Student: The target is RteC protein from Bacteroidota: MIKFSRKVLCELEDELQTISFDYDNPIVMCDKSIESIVKQLRILKNQVLDQQFKSTEDEIMFFKNIKPKFTSKMIYFKKIRKLEASKPLGGKKTQREYYDNELFKLNCYFIDNTEFYNYYRLGSNFLDNKLFIRYNAEIDFNLETFHYELDDRFSTTHDFKVAMIMANELFMRHLDNKLRNLNENIPVMILPTLEVKTIKWTESKTALIELIYALHTQKVFNNGKADIAEIAKTFEKLFDIELGDIYRASNEIKNRKINKTKFLDVLRENLNKRFAEQEYK

The starting minibinder is: GKIDIDELLDFLDEFFDDDEMKELKKLLKKKGFKDEEEILKAFEKQFGDSDGFEEIFKMTLIEFVNQKR

Modelled complex:
Amino acid sequence: MIKFSRKVLCELEDELQTISFDYDNPIVMCDKSIESIVKQLRILKNQVLDQQFKSTEDEIMFFKNIKPKFTSKMIYFKKIRKLEASKPLGGKKTQREYYDNELFKLNCYFIDNTEFYNYYRLGSNFLDNKLFIRYNAEIDFNLETFHYELDDRFSTTHDFKVAMIMANELFMRHLDNKLRNLNENIPVMILPTLEVKTIKWTESKTALIELIYALHTQKVFNNGKADIAEIAKTFEKLFDIELGDIYRASNEIKNRKINKTKFLDVLRENLNKRFAEQEYK
Amino acid sequence: GKIDIDELLDFLDEFFDDDEMKELKKLLKKKGFKDEEEILKAFEKQFGDSDGFEEIFKMTLIEFVNQKR
Repeated sequence: MIKFSRKVLCELEDELQTISFDYDNPIVMCDKSIESIVKQLRILKNQVLDQQFKSTEDEIMFFKNIKPKFTSKMIYFKKIRKLEASKPLGGKKTQREYYDNELFKLNCYFIDNTEFYNYYRLGSNFLDNKLFIRYNAEIDFNLETFHYELDDRFSTTHDFKVAMIMANELFMRHLDNKLRNLNENIPVMILPTLEVKTIKWTESKTALIELIYALHTQKVFNNGKADIAEIAKTFEKLFDIELGDIYRASNEIKNRKINKTKFLDVLRENLNKRFAEQEYK
Repeated sequence: GKIDIDELLDFLDEFFDDDEMKELKKLLKKKGFKDEEEILKAFEKQFGDSDGFEEIFKMTLIEFVNQKR
């Protein structure tokens, strides 16, 4: 159980790093990160429900140290998402006031939770058998509980509280970094010599139209809200090319009896070939 | 016991943006709920399987109930 869970955590951390690299938009990055974390938490839940822990010590390790690392990352990205979604329009002063207010609320959390925060921060363990073991109705002779179904055998009384502490520590550092970056805003001296280079599309127009439809189908522009006409006009401007009636051209591609994705197949094959050549020494 | 909806909404506001909170207020202020199970059923009926939204709501609801123990 513990070895498996740590492996899943390492895989999640690698995936989150990839997501952070791939997505510059912080709202999209957070959404992708949360989706990944939820998927991995479901894998852990299934394993925990299917198998027993070898010992009480392993159950405490899981709910005190391992599961909170997943949950805290999910809470952290949710908090970042909310921060960015609620960010006010305005200049440096307005944004500083926004981040200062969020930091104030965060400090109130730690003040209000000082007792358990000290238990966590000092590495205490004398209550772990009560805080990080799942509720067991067979042990409590006076049991008249009705919260058992919400527990669903994947939570303890304090695993979420540890996750909250961890997430809020991360969020505090995030806010501090936002404030630091805001204060270090240095006027950019404009260099008047930058020439805008255009590149040309030298393959067929049909190949470009195939690519445009593939990208639209994957919903990679404007969070999936860019329509075909918007994408096509952008590419026409970028390459200084006229594509004509892209709807009619698309129907001609769709109605091909052989090799509807000819250009995409060539792209995939050539990229794989390039990677194989890089492995050669 | 009975769940104080205004207190629950104040707790949830830490985790959800303004648009999400508007939808949660609409759901939770329709009628009284006896327990957290009724709240979860109503949430699942209205919002379906919204991966992150559902999972975070479930976890925060469980934590809110835990704080009253």

Tutor: All structures and binding effects discussed here are computed, and none has been measured.

Student: What happens in the first trial, with binder mutations Phe15Leu and Leu40Phe?

Tutor: Phe15, in the first helix, rests against the target's Phe160 and Met164, while Leu40, in the third, touches target Leu150. The variant ranks far lower than the starting design, with no reliable placement on the target. Shrinking one hydrophobic side chain may leave a gap, and enlarging the other may cause crowding.

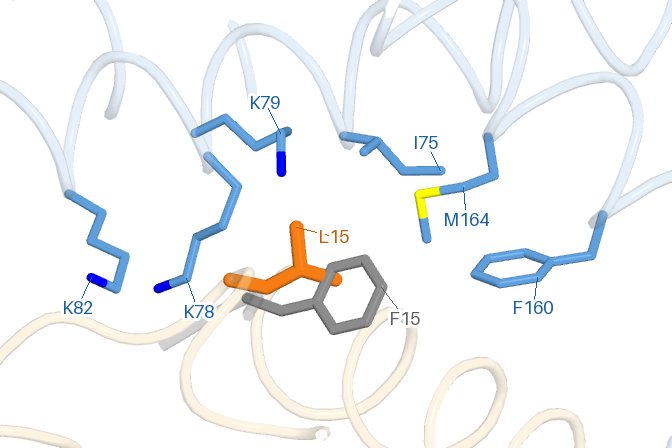
Phe15Leu near target Ile75, Phe160 and Met164, with the old side chain gray, the new one orange and target residues blue. These views use one predicted model apiece and draw its polar contacts as dashes; only those that persist from model to model count as bonds in the text.

Student: What about Glu37Lys with Ile62Met?

Tutor: Glu37, in the third helix, sits near the target's similarly charged Glu149, and Ile62, in the fourth, contacts target Leu150. The modelled interface improves, so this becomes the parent sequence for what follows. Lys37 lies against Glu149, and Met62 keeps the Leu150 contact. Relief of charge repulsion or methionine's flexibility could be responsible.

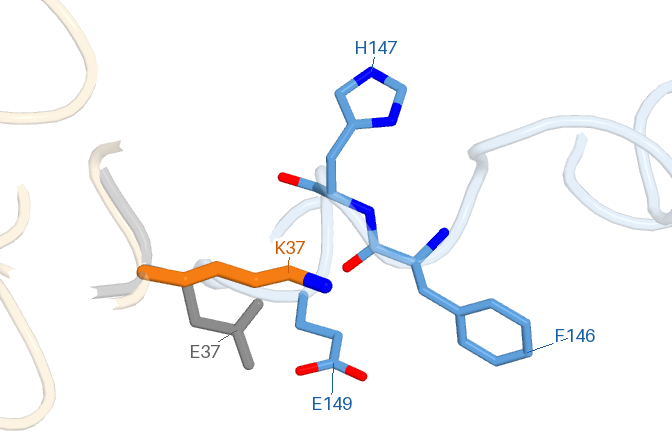
Glu37Lys beside target Phe146, His147 and Glu149.

Student: How do Leu40Val and Ile56Thr fare?

Tutor: Leu40 meets target Leu150, and Ile56, in the fourth helix, leans on target Met74 and Lys78. The pair is expected to reduce affinity sharply. Val40 still reaches Leu150, but Thr56 retains only Lys78, and the binder's Glu55 also loses Met74. Smaller side chains, one of them polar, probably cover these hydrophobic spots less well.

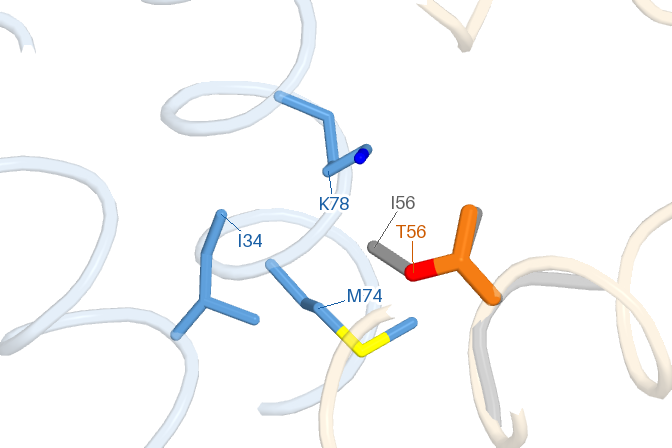
Ile56Thr with target Ile34, Met74 and Lys78.

Student: And Phe16His together with Lys37Phe?

Tutor: Phe16, in the loop after the first helix, lies against target Lys78, and Lys37 against target Glu149. This variant ranks far below the parent sequence, and its position is uncertain. Histidine may suit lysine's hydrocarbon stem less well, while phenylalanine offers Glu149 no complementary charge.

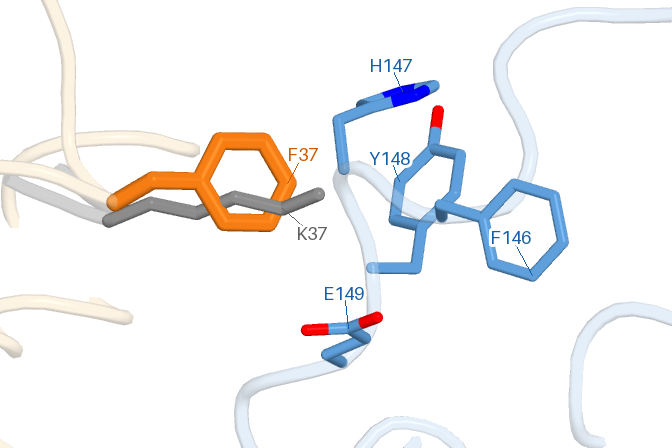
Lys37Phe, overlaid on the parent's pose, near target Phe146, His147, Tyr148 and Glu149.

Student: What do Asp17Arg and Thr60Asp do?

Tutor: Asp17, in that same loop, forms a salt bridge with target Arg81; Thr60, in the fourth helix, only grazes target Phe160. The modelled interface deteriorates severely, leaving no dependable binding arrangement. Arginine facing arginine would turn attraction into repulsion, though a new charge near Phe160 might also be costly.

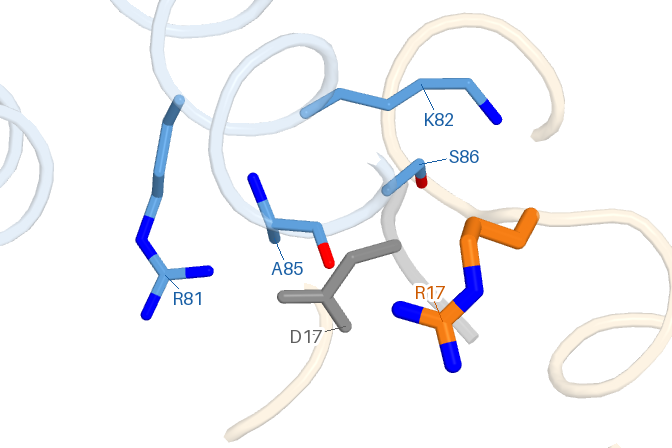
Asp17Arg, overlaid on the parent's pose, with target Arg81, Lys82, Ala85 and Ser86.

Student: Suppose the mutations are Glu14Val and Glu20Gln?

Tutor: Glu14, in the first helix, brushes the target's Lys79 and Lys82. Glu20, in the second, makes a salt bridge to target Lys78. A large drop in affinity is expected, and the binder cannot be placed with confidence. Both mutations remove negative charge opposite a lysine-rich helix, which plausibly weakens the attraction.

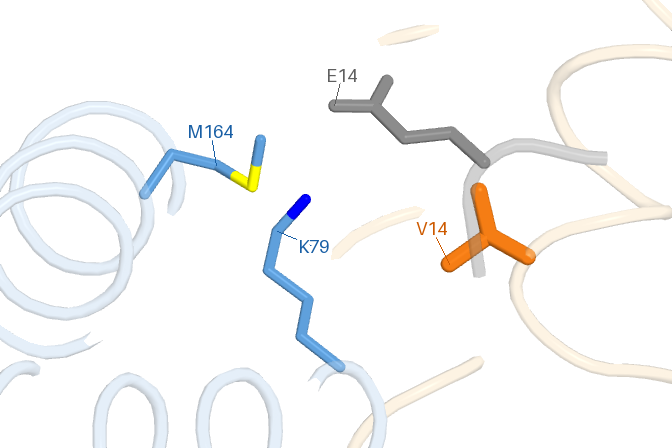
Glu14Val, overlaid on the parent's pose, near target Lys79 and Met164.

Student: What if Glu20Gln comes with Lys37Arg instead?

Tutor: The parent sequence has Glu20 paired with target Lys78, and Lys37 against target Glu149. The variant ranks much lower. Gln20 makes a hydrogen bond in place of the salt bridge. Arg37 bridges to Glu149, and binder Asp18 to target Lys82, but the binder's Phe16, Glu55 and Met59 lose packing contacts. New salt bridges apparently do not offset those losses, although neither mutation is isolated.

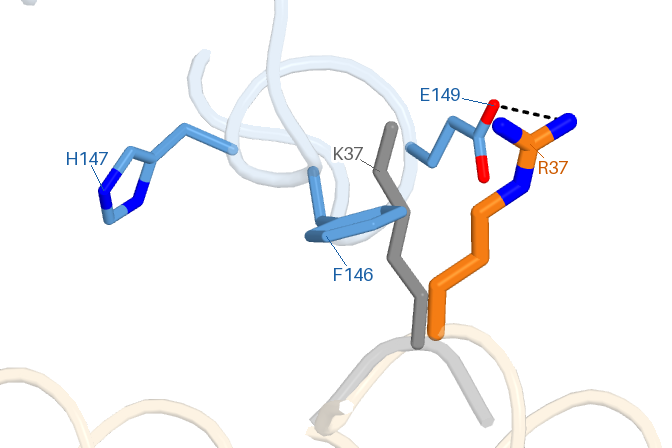
Lys37Arg beside target Phe146, His147 and Glu149.

Student: How does Met62Trp with Glu63Gln compare?

Tutor: Both lie in the fourth helix. Met62 touches target Leu150, while Glu63 contacts target Phe160 and forms a salt bridge with target Lys161. The modelled interface deteriorates, and the binder shifts. Trp62 meets target Ser155 instead, Gln63 keeps only Phe160, and binder Asn66 loses its hydrogen bond to the backbone of target Thr157. The bulky ring, the missing charge or both may be to blame.

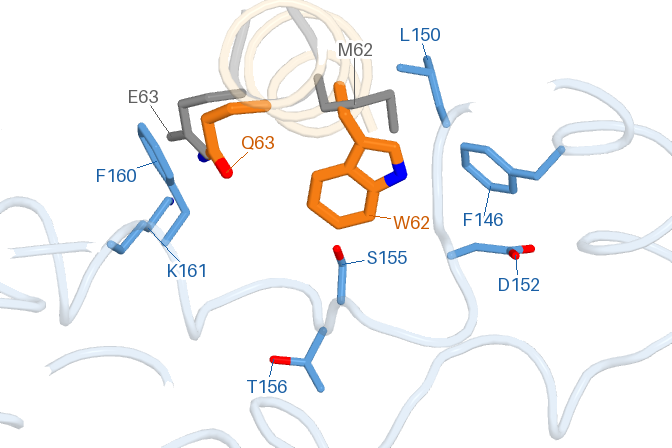
Met62Trp and Glu63Gln among target Leu150, Ser155, Phe160 and Lys161.

Student: What about Lys37Glu and Asp51Glu?

Tutor: Lys37 contacts target Glu149, and Asp51, in the fourth helix, has a salt bridge with target Arg42. The ranking is essentially unchanged, so the parent sequence stays. Glu37 finds no lasting partner, whereas Glu51 keeps the bridge and also nestles against Arg42. A loss and a gain may cancel, or both mutations may matter little.

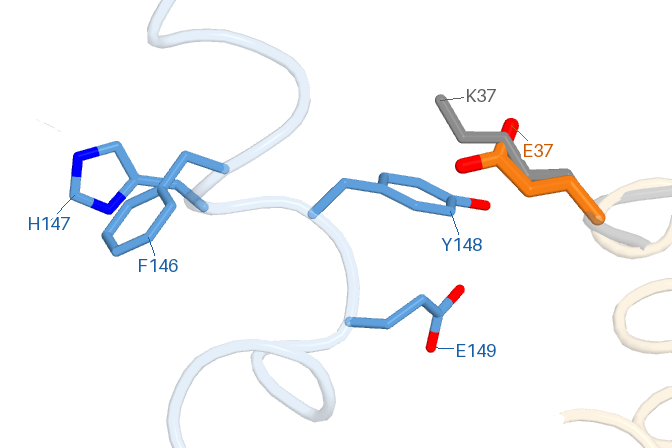
Lys37Glu near target Phe146, His147, Tyr148 and Glu149.

Student: And Phe16Leu with Glu20Ser?

Tutor: Both original residues engage target Lys78, Phe16 through packing and Glu20 through charge. This pair is expected to reduce affinity greatly, and no trustworthy complex emerges. Serine is short and neutral, and leucine lacks the broad ring, so both holds on that lysine may weaken together.

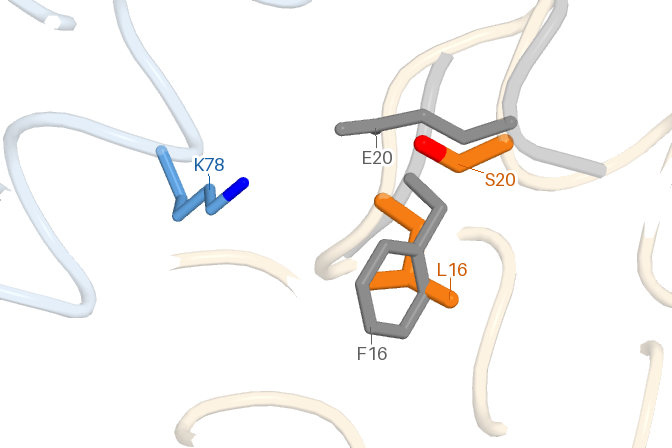
Phe16Leu and Glu20Ser around target Lys78.

Student: What comes of Glu20Ile plus Asn66Ala?

Tutor: Glu20 pairs with target Lys78, and Asn66, late in the fourth helix, hydrogen-bonds to the backbone of target Thr157. The result ranks far lower, with its placement unresolved. Neither new side chain can make the original polar interaction. Each Glu20 replacement so far accompanies a large decline, suggesting its charge matters, but each comes with a second mutation.

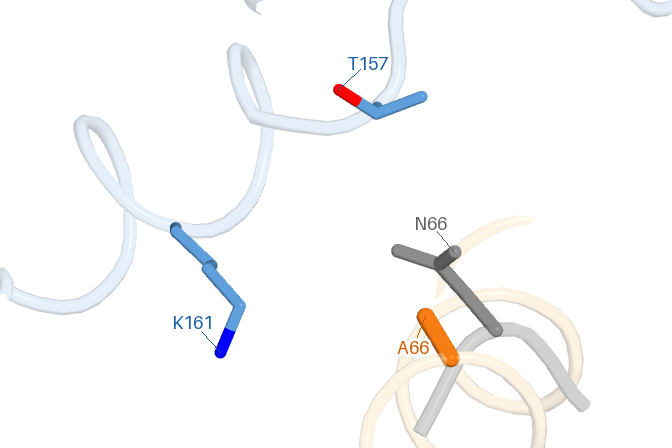
Asn66Ala near target Thr157 and Lys161.

Student: What happens with Gly52Ala and Glu55Met?

Tutor: In the fourth helix, Gly52 skims the target's Ile34 and Val38. Glu55 touches target Val38 and Met74, close to the negative charge of target Asp151. These mutations are expected to enhance affinity, and both enter the parent sequence. Ala52 still makes only light contact, but Met55 reaches target Val38, Leu41, Arg42 and Met74. Binder Lys58 gains a salt bridge to target Asp152, while Phe16 and Met59 each lose a packing contact. Methionine probably suits this largely hydrophobic patch and removes repulsion, and alanine may steady the helix.

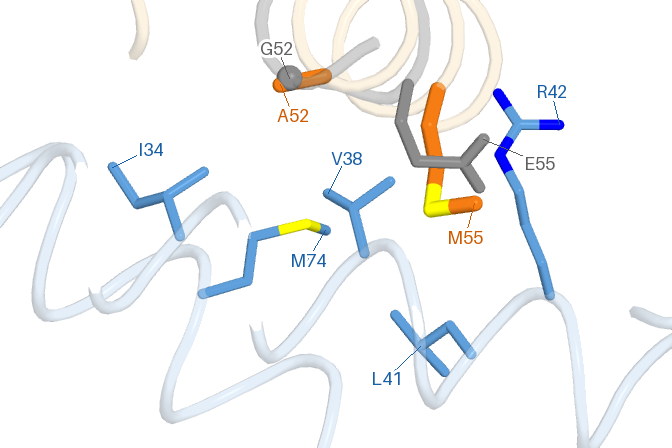
Glu55Met and Gly52Ala facing target Ile34, Val38, Leu41, Arg42 and Met74.

Student: How about Gln46Glu with Asp51Glu?

Tutor: Gln46, in the third helix, has no persistent target contact; Asp51 lies against target Arg42 and forms a salt bridge with it. The variant ranks higher and becomes the parent sequence. Glu51 preserves both interactions and adds target Val38, although binder Met55 loses target Met74. Glutamate's extra reach may help, but its earlier pairing with Lys37Glu brings no net gain. Glu46 has no regular partner either, so contacts cannot explain any contribution it makes.

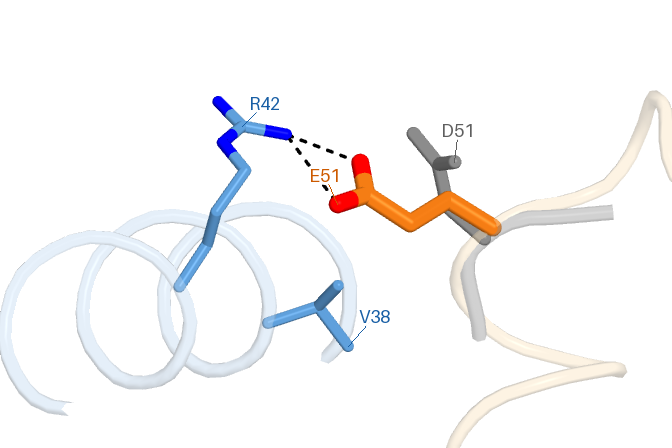
Asp51Glu with target Val38 and Arg42.

Student: What do Lys37Asp and Asn66Arg bring?

Tutor: Lys37 rests on target Glu149, and Asn66 hydrogen-bonds to the backbone of target Thr157. The modelled interface deteriorates. Asp37 places a negative charge beside Glu149. Arg66 hydrogen-bonds to target Ser155 and the Thr156 backbone and touches Thr157, but binder Glu36 loses target Leu150, and binder Lys58 loses its bridge to target Asp152. Repulsion or rearrangement around the long arginine may outweigh the new bonds.

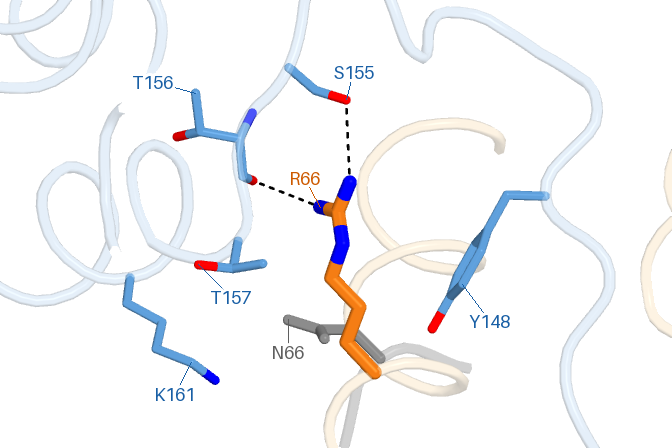
Asn66Arg near target Ser155, Thr156 and Thr157.

Student: And Ala52Ile with Glu63Asp?

Tutor: Ala52 lightly touches target Ile34 and Val38, while Glu63 lies against target Phe160 and Lys161, forming a salt bridge with the lysine. This variant ranks far lower than the parent sequence. Ile52 contacts target Glu35 and Val38, and Asp63 keeps the bridge but stops packing against Lys161. Binder Phe15 gains a backbone hydrogen bond to target Lys78, yet the Lys58 bridge and Asn66 hydrogen bond disappear. Extra bulk at 52 or shorter reach at 63 may unsettle the fourth helix.

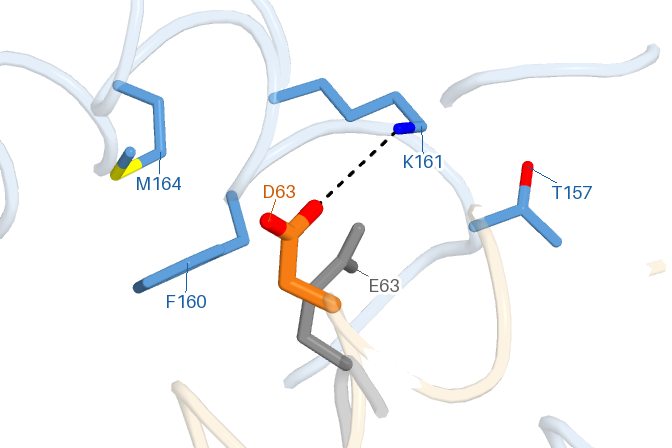
Glu63Asp near target Thr157, Phe160, Lys161 and Met164.

Student: Which design is best overall?

Tutor: The one carrying Glu37Lys, Gln46Glu, Asp51Glu, Gly52Ala, Glu55Met and Ile62Met. It ranks far higher than the start, and its interface is confidently predicted.

Its sequence is: GKIDIDELLDFLDEFFDDDEMKELKKLLKKKGFKDEKEILKAFEKEFGDSEAFEMIFKMTLMEFVNQKR

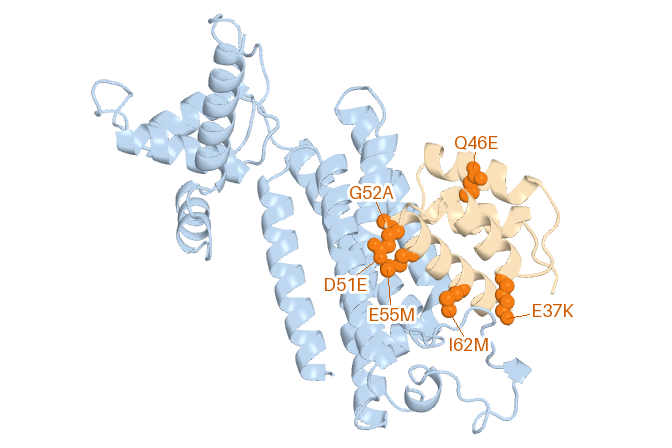
The whole final complex, with the target pale blue, the binder pale orange and side chains that differ from the start as orange spheres.

Student: What does this target want from a binder?

Tutor: The predictions favor hydrophobic packing flanked by acidic side chains, though paired mutations leave individual roles uncertain. Binder Phe15, Met55, Ile56 and Met59 together cover the target's Val38, Leu41, Met74, Ile75, Phe160 and Met164, while binder Leu40, Leu61 and Met62 gather around target Leu150.

Acids at binder positions 13, 14, 17 and 20 meet target Lys82, Lys79, Arg81 and Lys78, respectively. Glutamates at 51 and 63 reach target Arg42 and Lys161. The favored design also keeps Phe16 in the loop, Lys37 beside target Glu149, Lys58 opposite target Asp152 and Asn66 at the backbone of target Thr157.

The predictions argue against neutralizing or reversing the acids facing the target's basic residues, shrinking the hydrophobic side chains at 15, 16, 40 and 56, or adding much bulk at 40, 52 and 62.